# Shaping a minibinder against a Fontibacillus DUF4375 protein

The target, a DUF4375 domain-containing protein from Fontibacillus: MIRVKMSFAEFRTLDKQSISWQCVQPLTMQVRGQNFEVKKALVDQLNEAQLSTFMFYVYHNHIGSAAELYWFTQYYITDIKAWPAIKAGVRFYSDQVMSDILEEAEGIVVQRNRKEDGSWCEAKPSDLEQDEGLSQAIQAVYDKYVTASPRLIEIMNAYVSQHLNEFIELV

The starting binder, 80 residues long: MRFFKFSPKILFAIQSFLKVLKKASKDGGSKDPDFSRKELKKSREELVEFLMAQGISRSDALDIVYDVQRAFLKDEADLF

Predicted starting complex, target first:
């Protein structure tokens, strides 16, 4: 298990409204530009709270529209295969509202793009221009996500504030 | 990625979008997790509008932007 090493100067910058991001963001610097084996080695060293927080932000930082929710949900299911870890992270924080939203997003992409043989059609943002039912379903999920995600971030910030030694080591 | 030969104007616009993607991937100083998300959304929308101004259909412009994004994320070894 590893913790993020933080100087006193960095520690003084911690803010209760962003502390969960501040405490996992340095981990993103360790995985960018690295192959799958290096990413897996890092993830295997994280405790459950670190992994849960990190995996949510991996997803959340991309979700700025209905199109992004559609595309990145499938991207993390099929290309990165991190979707179970993203869902587990939300469950660690016991956020049933967000858990249901992620299950709904998954259900939509599975119904739309997974074939009976288990292979996948590529998710394209143009699908939302050409399929009104899909577009309406995805937009409804995205609207719920925008409403719900600030609450989960508050839960994560409160947790990290009360369990800081699980995330950082002052050096 | 679809086969396209991009004019210098289009290449410049794509490079501007890639700078936003690269900043979001490497920005260790931002306290606001929503800042990168909002900047990416804005940058994607701007690139779509620019491509449409070059005569590309909205459908093709959307697909180009996400194809560029997918290529960048695979090349830069995106977050898990």
């Amino acid at each position: 298990m590893i913790r993020v090493k933080m100087s006193f100067a960095e520690f003084r910058t911690l803010d209760k409204q962003s502390i969960s991001w501040q405490c996992v963001q340095p981990l993103t610097m360790q995985v960018r530009g690295q192959n799958f084996e290096v990413k897996k080695a890092l993830v295997d060293q994280l405790n459950e709270a670190q992994l849960s927080t990190f995996m949510f932000y991996v997803y959340h930082n991309h979700i700025g529209s209905a199109a992004e929710l559609y595309w990145f949900t499938q991207y993390y299911i099929t290309d990165i295969k991190a979707w179970p870890a993203i869902k587990a992270g939300v469950r660690f924080y016991s956020d049933q509202v967000m858990s249901d939203i992620l299950e709904e997003a998954e259900g939509i992409v599975v119904q739309r793009n997974r074939k009976e043989d288990g292979s996948w059609c590529e998710a394209k943002p143009s699908d939302l221009e050409q399929d009104e039912g899909l577009s309406q379903a995805i937009q409804a999920v995205y609207d719920k996500y925008v409403t719900a995600s600030p609450r989960l971030i508050e839960i994560m910030n409160a947790y990290v504030s009360q369990h800081l030694n699980e995330f950082i080591e002052l050096v | 990625m679809r086969f396209f030969k991009f004019s210098p104007k289009i290449l410049f616009a794509i490079q501007s979008f890639l700078k936003v993607l690269k900043k979001a991937s490497k920005d260790g100083g931002s306290k606001d997790p929503d800042f990168s998300r909002k900047e990416l959304k804005k940058s994607r929308e701007e690139l779509v509008e620019f491509l449409m101004a070059q005569g590309i259909s909205r459908s093709d412009a959307l697909d180009i932007v996400y194809d560029v994004q997918r290529a960048f994320l695979k090349d830069e070894a995106d977050l898990f």

The target's site is mostly helical. It offers hydrophobic side chains (Val43, Phe54, Met55, Trp71, Tyr75), basic ones (Arg32, Lys39) and acidic ones (Glu68, Glu122, Glu129). Every structure and every effect on binding here comes from computation, not experiment.

Each variant is made from the best design so far, the baseline, and its substitutions carry forward only if it does better. From here on, residues belong to the binder unless marked as the target's.

## The third helix

Q: Do Leu73 to Val and Lys74 to Asn leave predicted binding better or worse?

A: Neither, so the start remains the baseline. Neither design can be placed reliably on the target, leaving no contacts to interpret.

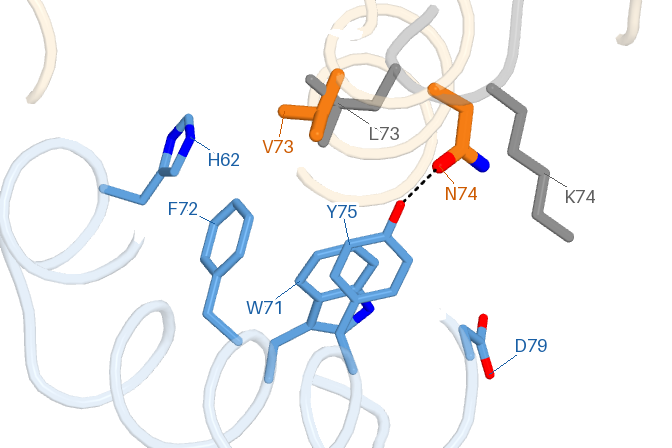
Leu73 to Val and Lys74 to Asn near target Trp71 and Tyr75, with old side chains gray, new ones orange and target residues blue. Throughout, dashed lines are the polar contacts of just the one model drawn; the discussion ignores those that don't recur across predictions.

Q: How does predicted affinity change with Leu62 to His and Arg70 to Leu?

A: It falls, and both are discarded. The binder's placement is still uncertain, so contacts cannot say why.

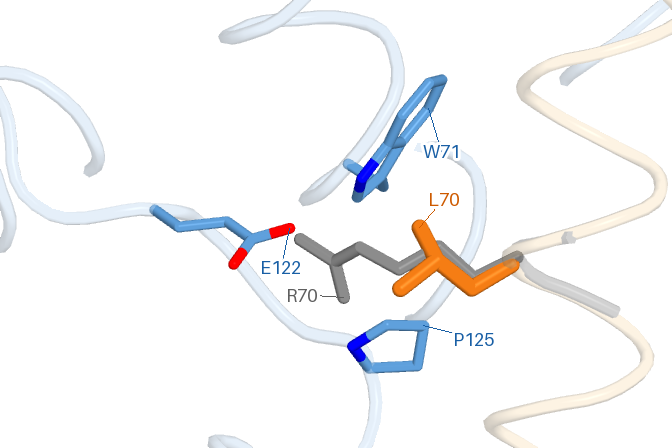
Arg70 to Leu near target Trp71, Glu122 and Pro125, with the old binder overlaid on the new pose.

## The second helix and the loop before it

Q: Would skipping Gly28 to Pro and Ser36 to Leu mean missing a better binder?

A: Yes, predicted binding improves, giving a new baseline with a well-defined placement. Pro28 in the loop rests against target Met29, and Leu36 in the second helix against target Asn61. Proline may stiffen the loop while leucine adds packing surface, but their shares cannot be separated.

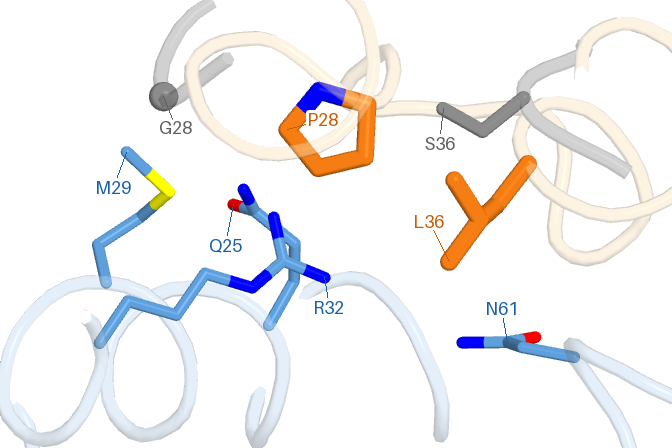
Gly28 to Pro and Ser36 to Leu near target Met29 and Asn61, with the old binder overlaid on the new pose.

## The tail and its surroundings

Q: Is binding expected to be better or worse with Ala77 to Gly and Phe80 to Trp?

A: Better, and both stay. At the tail's tip, Phe80 lies against target Val43, Phe54, Met55 and Val58. Tryptophan keeps these, reaches target Val31, Lys39, Tyr76 and Ile80, and hydrogen-bonds through its backbone to target Arg32. The larger ring plausibly fills this hydrophobic pocket better, outweighing position 77's lost backbone bond to target Lys39.

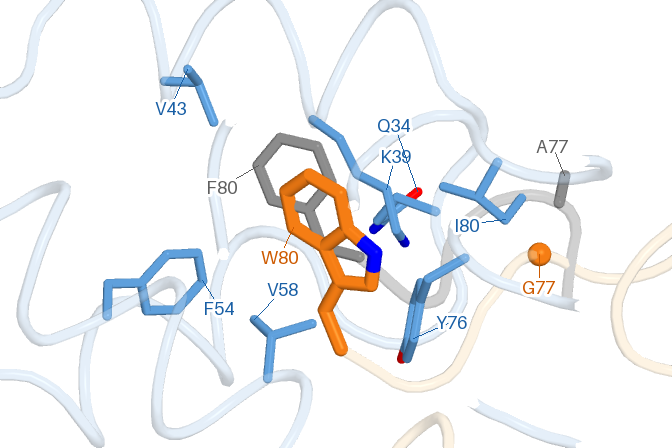
Phe80 to Trp and Ala77 to Gly among target Lys39, Val43, Phe54 and Tyr76.

Q: What happens to predicted affinity with Gly29 to Asp and Leu73 to Gln?

A: It rises, and the baseline takes both. Leu73 packs against target Trp71 and Tyr75; glutamine gives up the tryptophan but adds a hydrogen bond to the tyrosine, which may prefer a polar neighbor. Asp29 makes no lasting contact, though it could influence the loop.

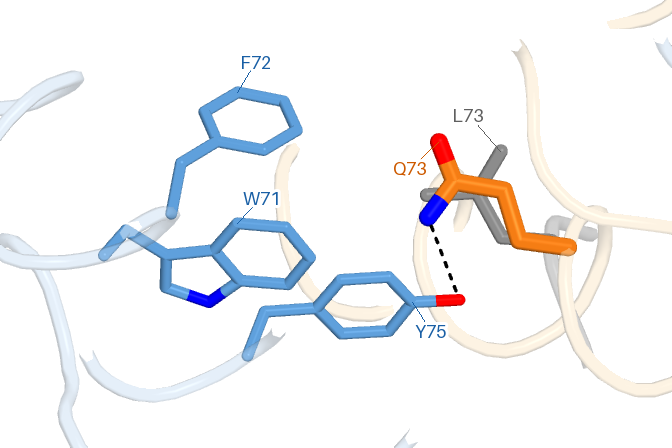
Leu73 to Gln beside target Trp71, Phe72 and Tyr75.

Q: If we pass over Ser59 to Asp and Leu79 to Trp, do we miss an improvement?

A: No, predicted binding drops sharply, and the binder can no longer be placed reliably. Leu79 lies against target Arg32, its backbone bonded to target His62, and tryptophan may not fit there. Asp59, in the third helix, might also repel target Glu129.

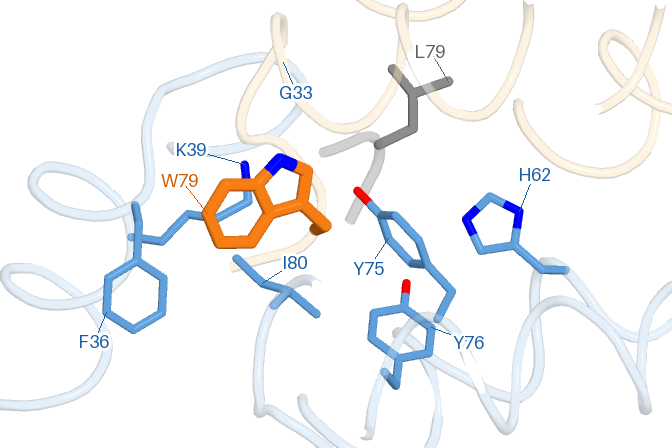
Leu79 to Trp near target Gly33, His62 and Tyr75, with the variant overlaid on the earlier pose.

Q: Do Ser25 to Ala and Asp78 to Ser help or hurt modelled binding?

A: They help, and both carry forward, though their own contacts do not explain it. Ala25 in the first helix still only grazes the target, and Ser78 keeps aspartate's hydrogen bonds to target Gly33, Lys39 and Tyr75. Elsewhere, Arg58 and Arg70 gain packing against target Glu129 and Glu122, respectively.

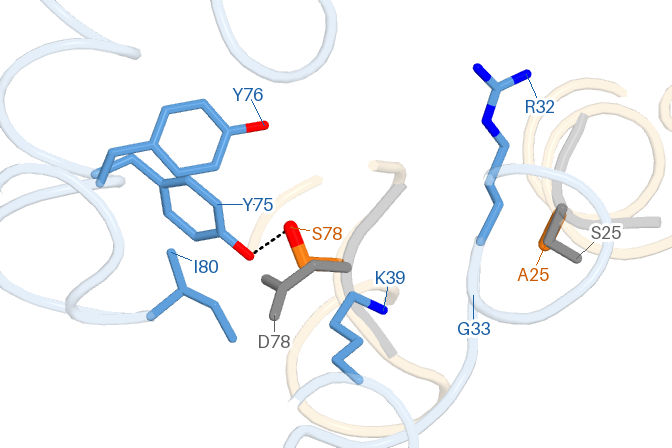
Asp78 to Ser and Ser25 to Ala near target Arg32, Gly33, Lys39 and Tyr75.

## The helical faces

Q: Which way does predicted affinity move with Lys41 to Arg, Arg58 to Asp and Gln73 to Phe?

A: Down, so the baseline stands. Arg41, in the second helix, gains a salt bridge to target Glu68, but Asp58 replaces one to target Glu129 with a close pair of negative charges. Phe73 packs more widely, yet both it and Ser78 now lack hydrogen bonds to target Tyr75. The polar losses probably outweigh the gains.

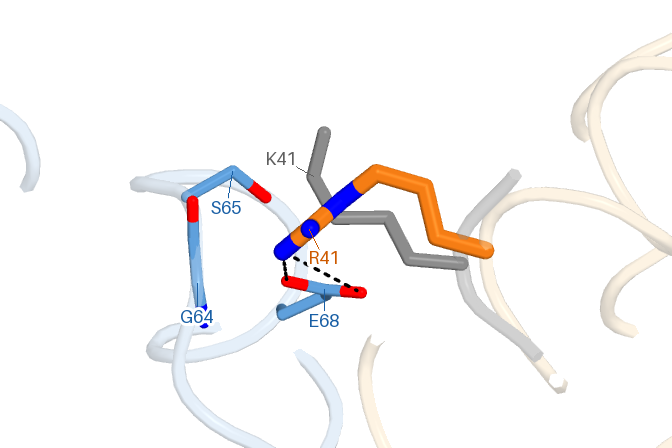
Lys41 to Arg beside target Gly64, Ser65 and Glu68.

Q: Would leaving out Ala25 to Gly and Leu62 to Ile cost us a better binder?

A: No, computed binding is far weaker. Ile62 meets target Pro125 as leucine does, but Leu36 loses target Asn61 and Arg37 loses its hydrogen bonds to target His60. Glycine may loosen the first helix and shift these contacts indirectly.

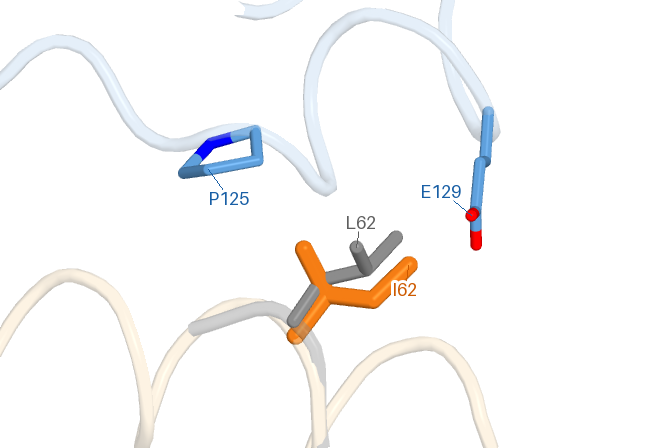
Leu62 to Ile near target Pro125 and Glu129.

Q: Is predicted binding stronger or weaker with Ser30 to Gln and Leu36 to Asn?

A: Much weaker, so neither stays. Leu36 nestles against target Arg32, Asn61 and His62, whereas neither Asn36 nor Gln30 holds a contact. Arg37 also lets go of target His60. Losing leucine's nonpolar bulk seems the likelier cause, since Ser30 only skims target Gln25.

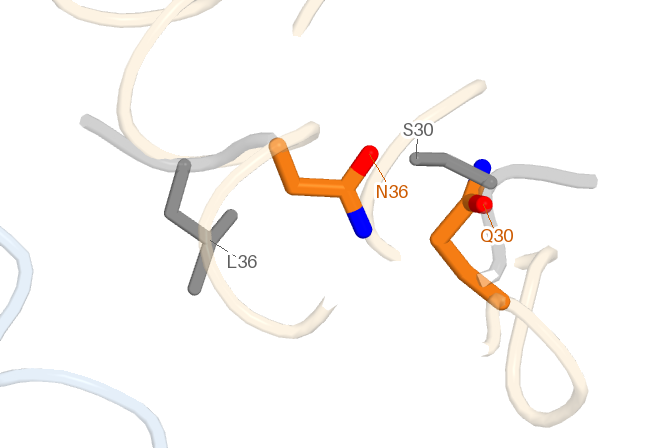
Leu36 to Asn and Ser30 to Gln, with the old binder overlaid on the new pose and no target residue near enough to draw.

Q: What do Asp32 to Ser, Leu62 to Val and Tyr66 to Phe do to predicted affinity?

A: They raise it, and all join the baseline. Phe66 keeps target Trp71 and Pro125 and adds packing against target Glu68, perhaps settling better without the hydroxyl. Val62 still meets target Pro125, and Ser32 still just brushes target Trp21. No single substitution can claim the gain.

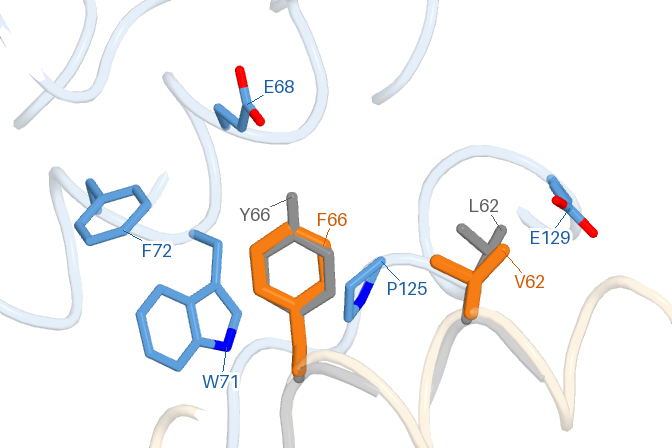
Tyr66 to Phe and Leu62 to Val near target Glu68, Trp71 and Pro125.

Q: Suppose we set aside Phe35 to Trp and Asp67 to Ala. Is a better binder lost?

A: No, predicted binding declines. Ala67 removes a negative charge beside target Glu122, but Trp35 scarcely reaches target Arg32, while its neighbors Leu36 and Arg37 lose packing against target Asn61 and His60. The bigger ring may disturb the second helix.

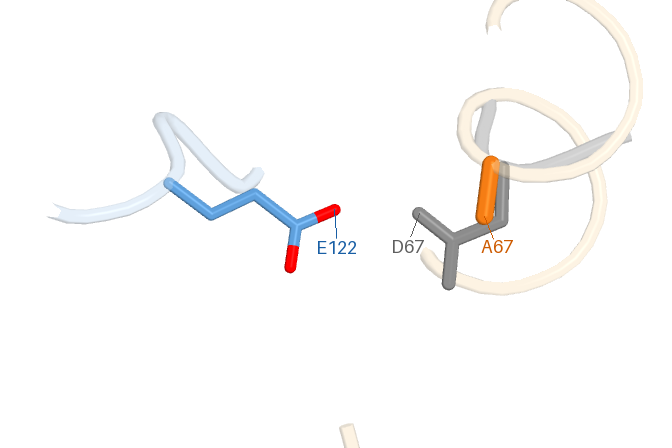
Asp67 to Ala beside target Glu122.

## Around the target's His60 to Glu68 stretch

Q: Do Lys31 to Gly and Asp34 to Ser make expected binding better or worse?

A: Neither, so the baseline stays. Gly31 gives up a backbone hydrogen bond to target Trp21 and packing against target Gln25, while position 34 has no stable contact either way. Those loop contacts may be dispensable, or offset as Arg37 rearranges.

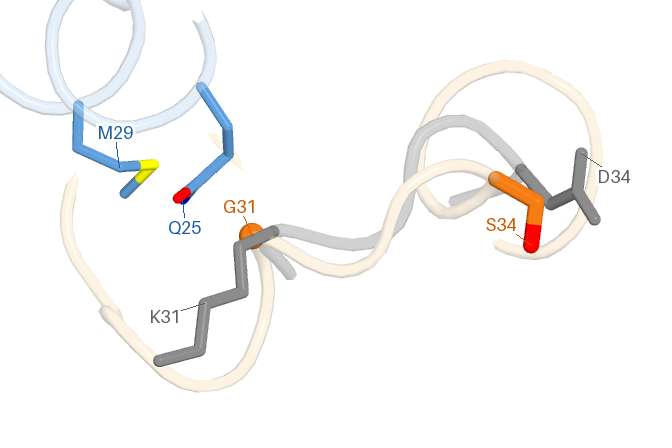
Lys31 to Gly and Asp34 to Ser, with target Gln25 and Met29.

Q: How does predicted affinity respond to Phe4 to Tyr, Asp27 to Gln and Lys41 to Arg?

A: It falls, and none is kept. Tyr4 stays off the interface, Gln27's backbone bonds to target Arg32, and Arg41 adds a hydrogen bond to target Gly64 and a salt bridge to target Glu68. However, Lys31, Arg37 and Phe66 each lose some packing, which may cost more.

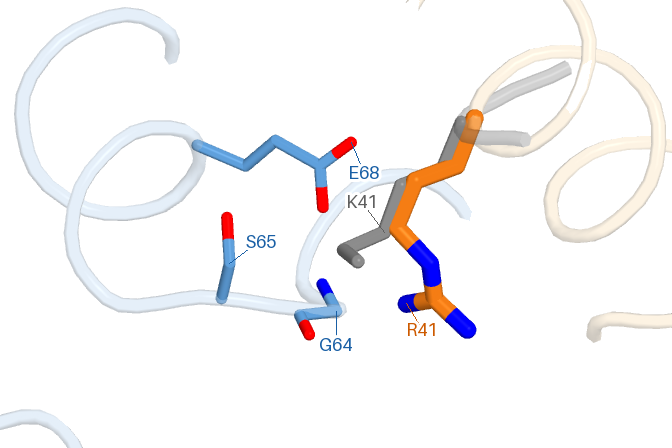
Lys41 to Arg near target Gly64, Ser65 and Glu68.

Q: Would omitting the combination of Asp27 to Gln, Asp34 to Ser and Lys41 to Arg forfeit a gain?

A: No, modelled binding is far worse. Arg41 again pairs with target Glu68, while Gln27 and Ser34 make little or no contact. Leu36 slips off target Arg32 and Asn61, a plausible source of the loss.

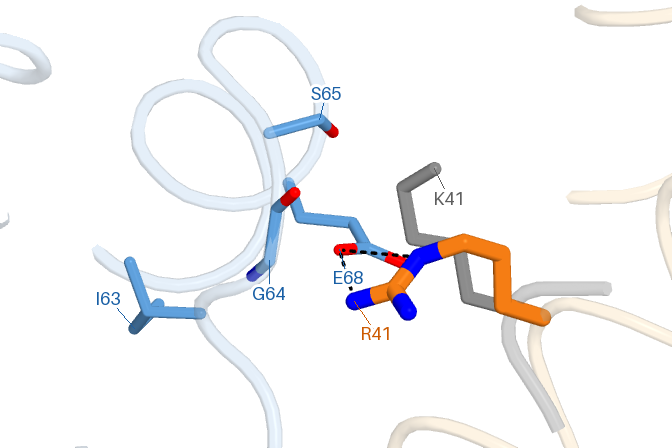
Lys41 to Arg with target Ile63, Gly64, Ser65 and Glu68.

Q: Do Arg37 to Gly and Lys74 to Asn strengthen or weaken predicted binding?

A: They weaken it, and the baseline holds. Gly37 retains the backbone bond to target Asn61 but loses arginine's contacts with target His60, Ile63 and Gly64. Asn74 hydrogen-bonds to target Tyr75 and Asp79, apparently too little compensation, especially as Ser78 loses its bond to that tyrosine.

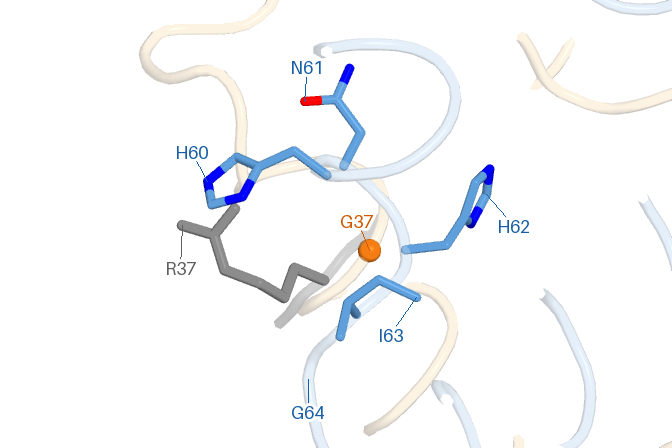
Arg37 to Gly beside target His60, Asn61, Ile63 and Gly64.

Q: Where does predicted affinity go with Lys41 to Arg and Lys74 to Asn?

A: Steeply down, so both are dropped. Arg41 bonds to the backbone of target Gly64, and Asn74 to target Tyr75 and Asp79. Yet positions 41 and 66 both stop packing against target Glu68, and Ser59 loses its hydrogen bond to target Glu129. These losses may account for only part of so large a fall.

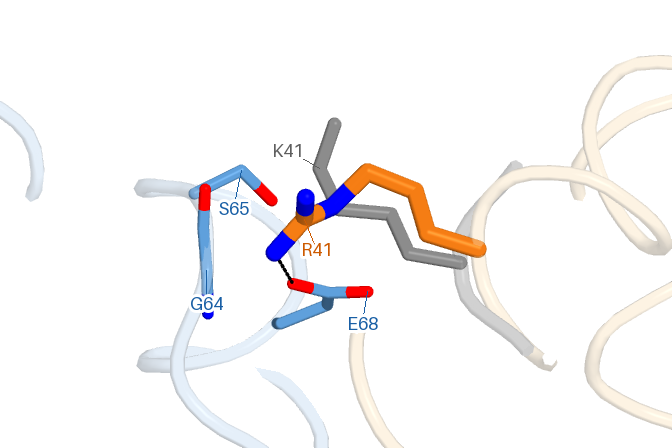
Lys41 to Arg alongside target Gly64, Ser65 and Glu68.

## The whole interface

The best design is the baseline reached with Asp32 to Ser, Leu62 to Val and Tyr66 to Phe. It also carries Ala25, Pro28, Asp29, Leu36, Gln73, Gly77, Ser78 and Trp80. Its interface is modelled with confidence, and its predicted binding far exceeds the start's.

Its sequence: MRFFKFSPKILFAIQSFLKVLKKAAKDPDSKSPDFLRKELKKSREELVEFLMAQGISRSDAVDIVFDVQRAFQKDEGSLW

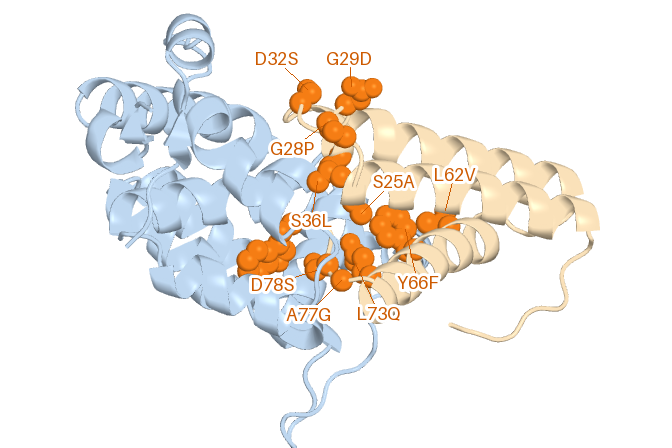
The final complex, with the target pale blue, the binder pale orange and side chains that differ from the start as orange spheres.

What does this target want? Substitutions always come in groups here, so each preference is an inference. In the tail, the predictions favor a large aromatic at 80 for the pocket around target Phe54, leucine rather than tryptophan at 79, and a small hydrogen-bonding residue at 78. On the second helix, they favor nonpolar Leu36 and long, polar Arg37 against target His60 to Gly64, with Lys41 and Arg44 facing target Glu68.

On the third helix, they favor hydrophobic Val62 and Phe66 against target Pro125, a hydrogen-bonding Gln73 for target Tyr75, and positive Arg58 and Arg70 opposite the target's acids.

The predictions disfavor variants with acids at 58 or 59 near target Glu129, glycine at helical positions 25 or 37, or asparagine at 36. Every variant with Arg41 also fares worse despite its new polar contacts, a reminder to weigh each added bond against what the rest of the interface gives up.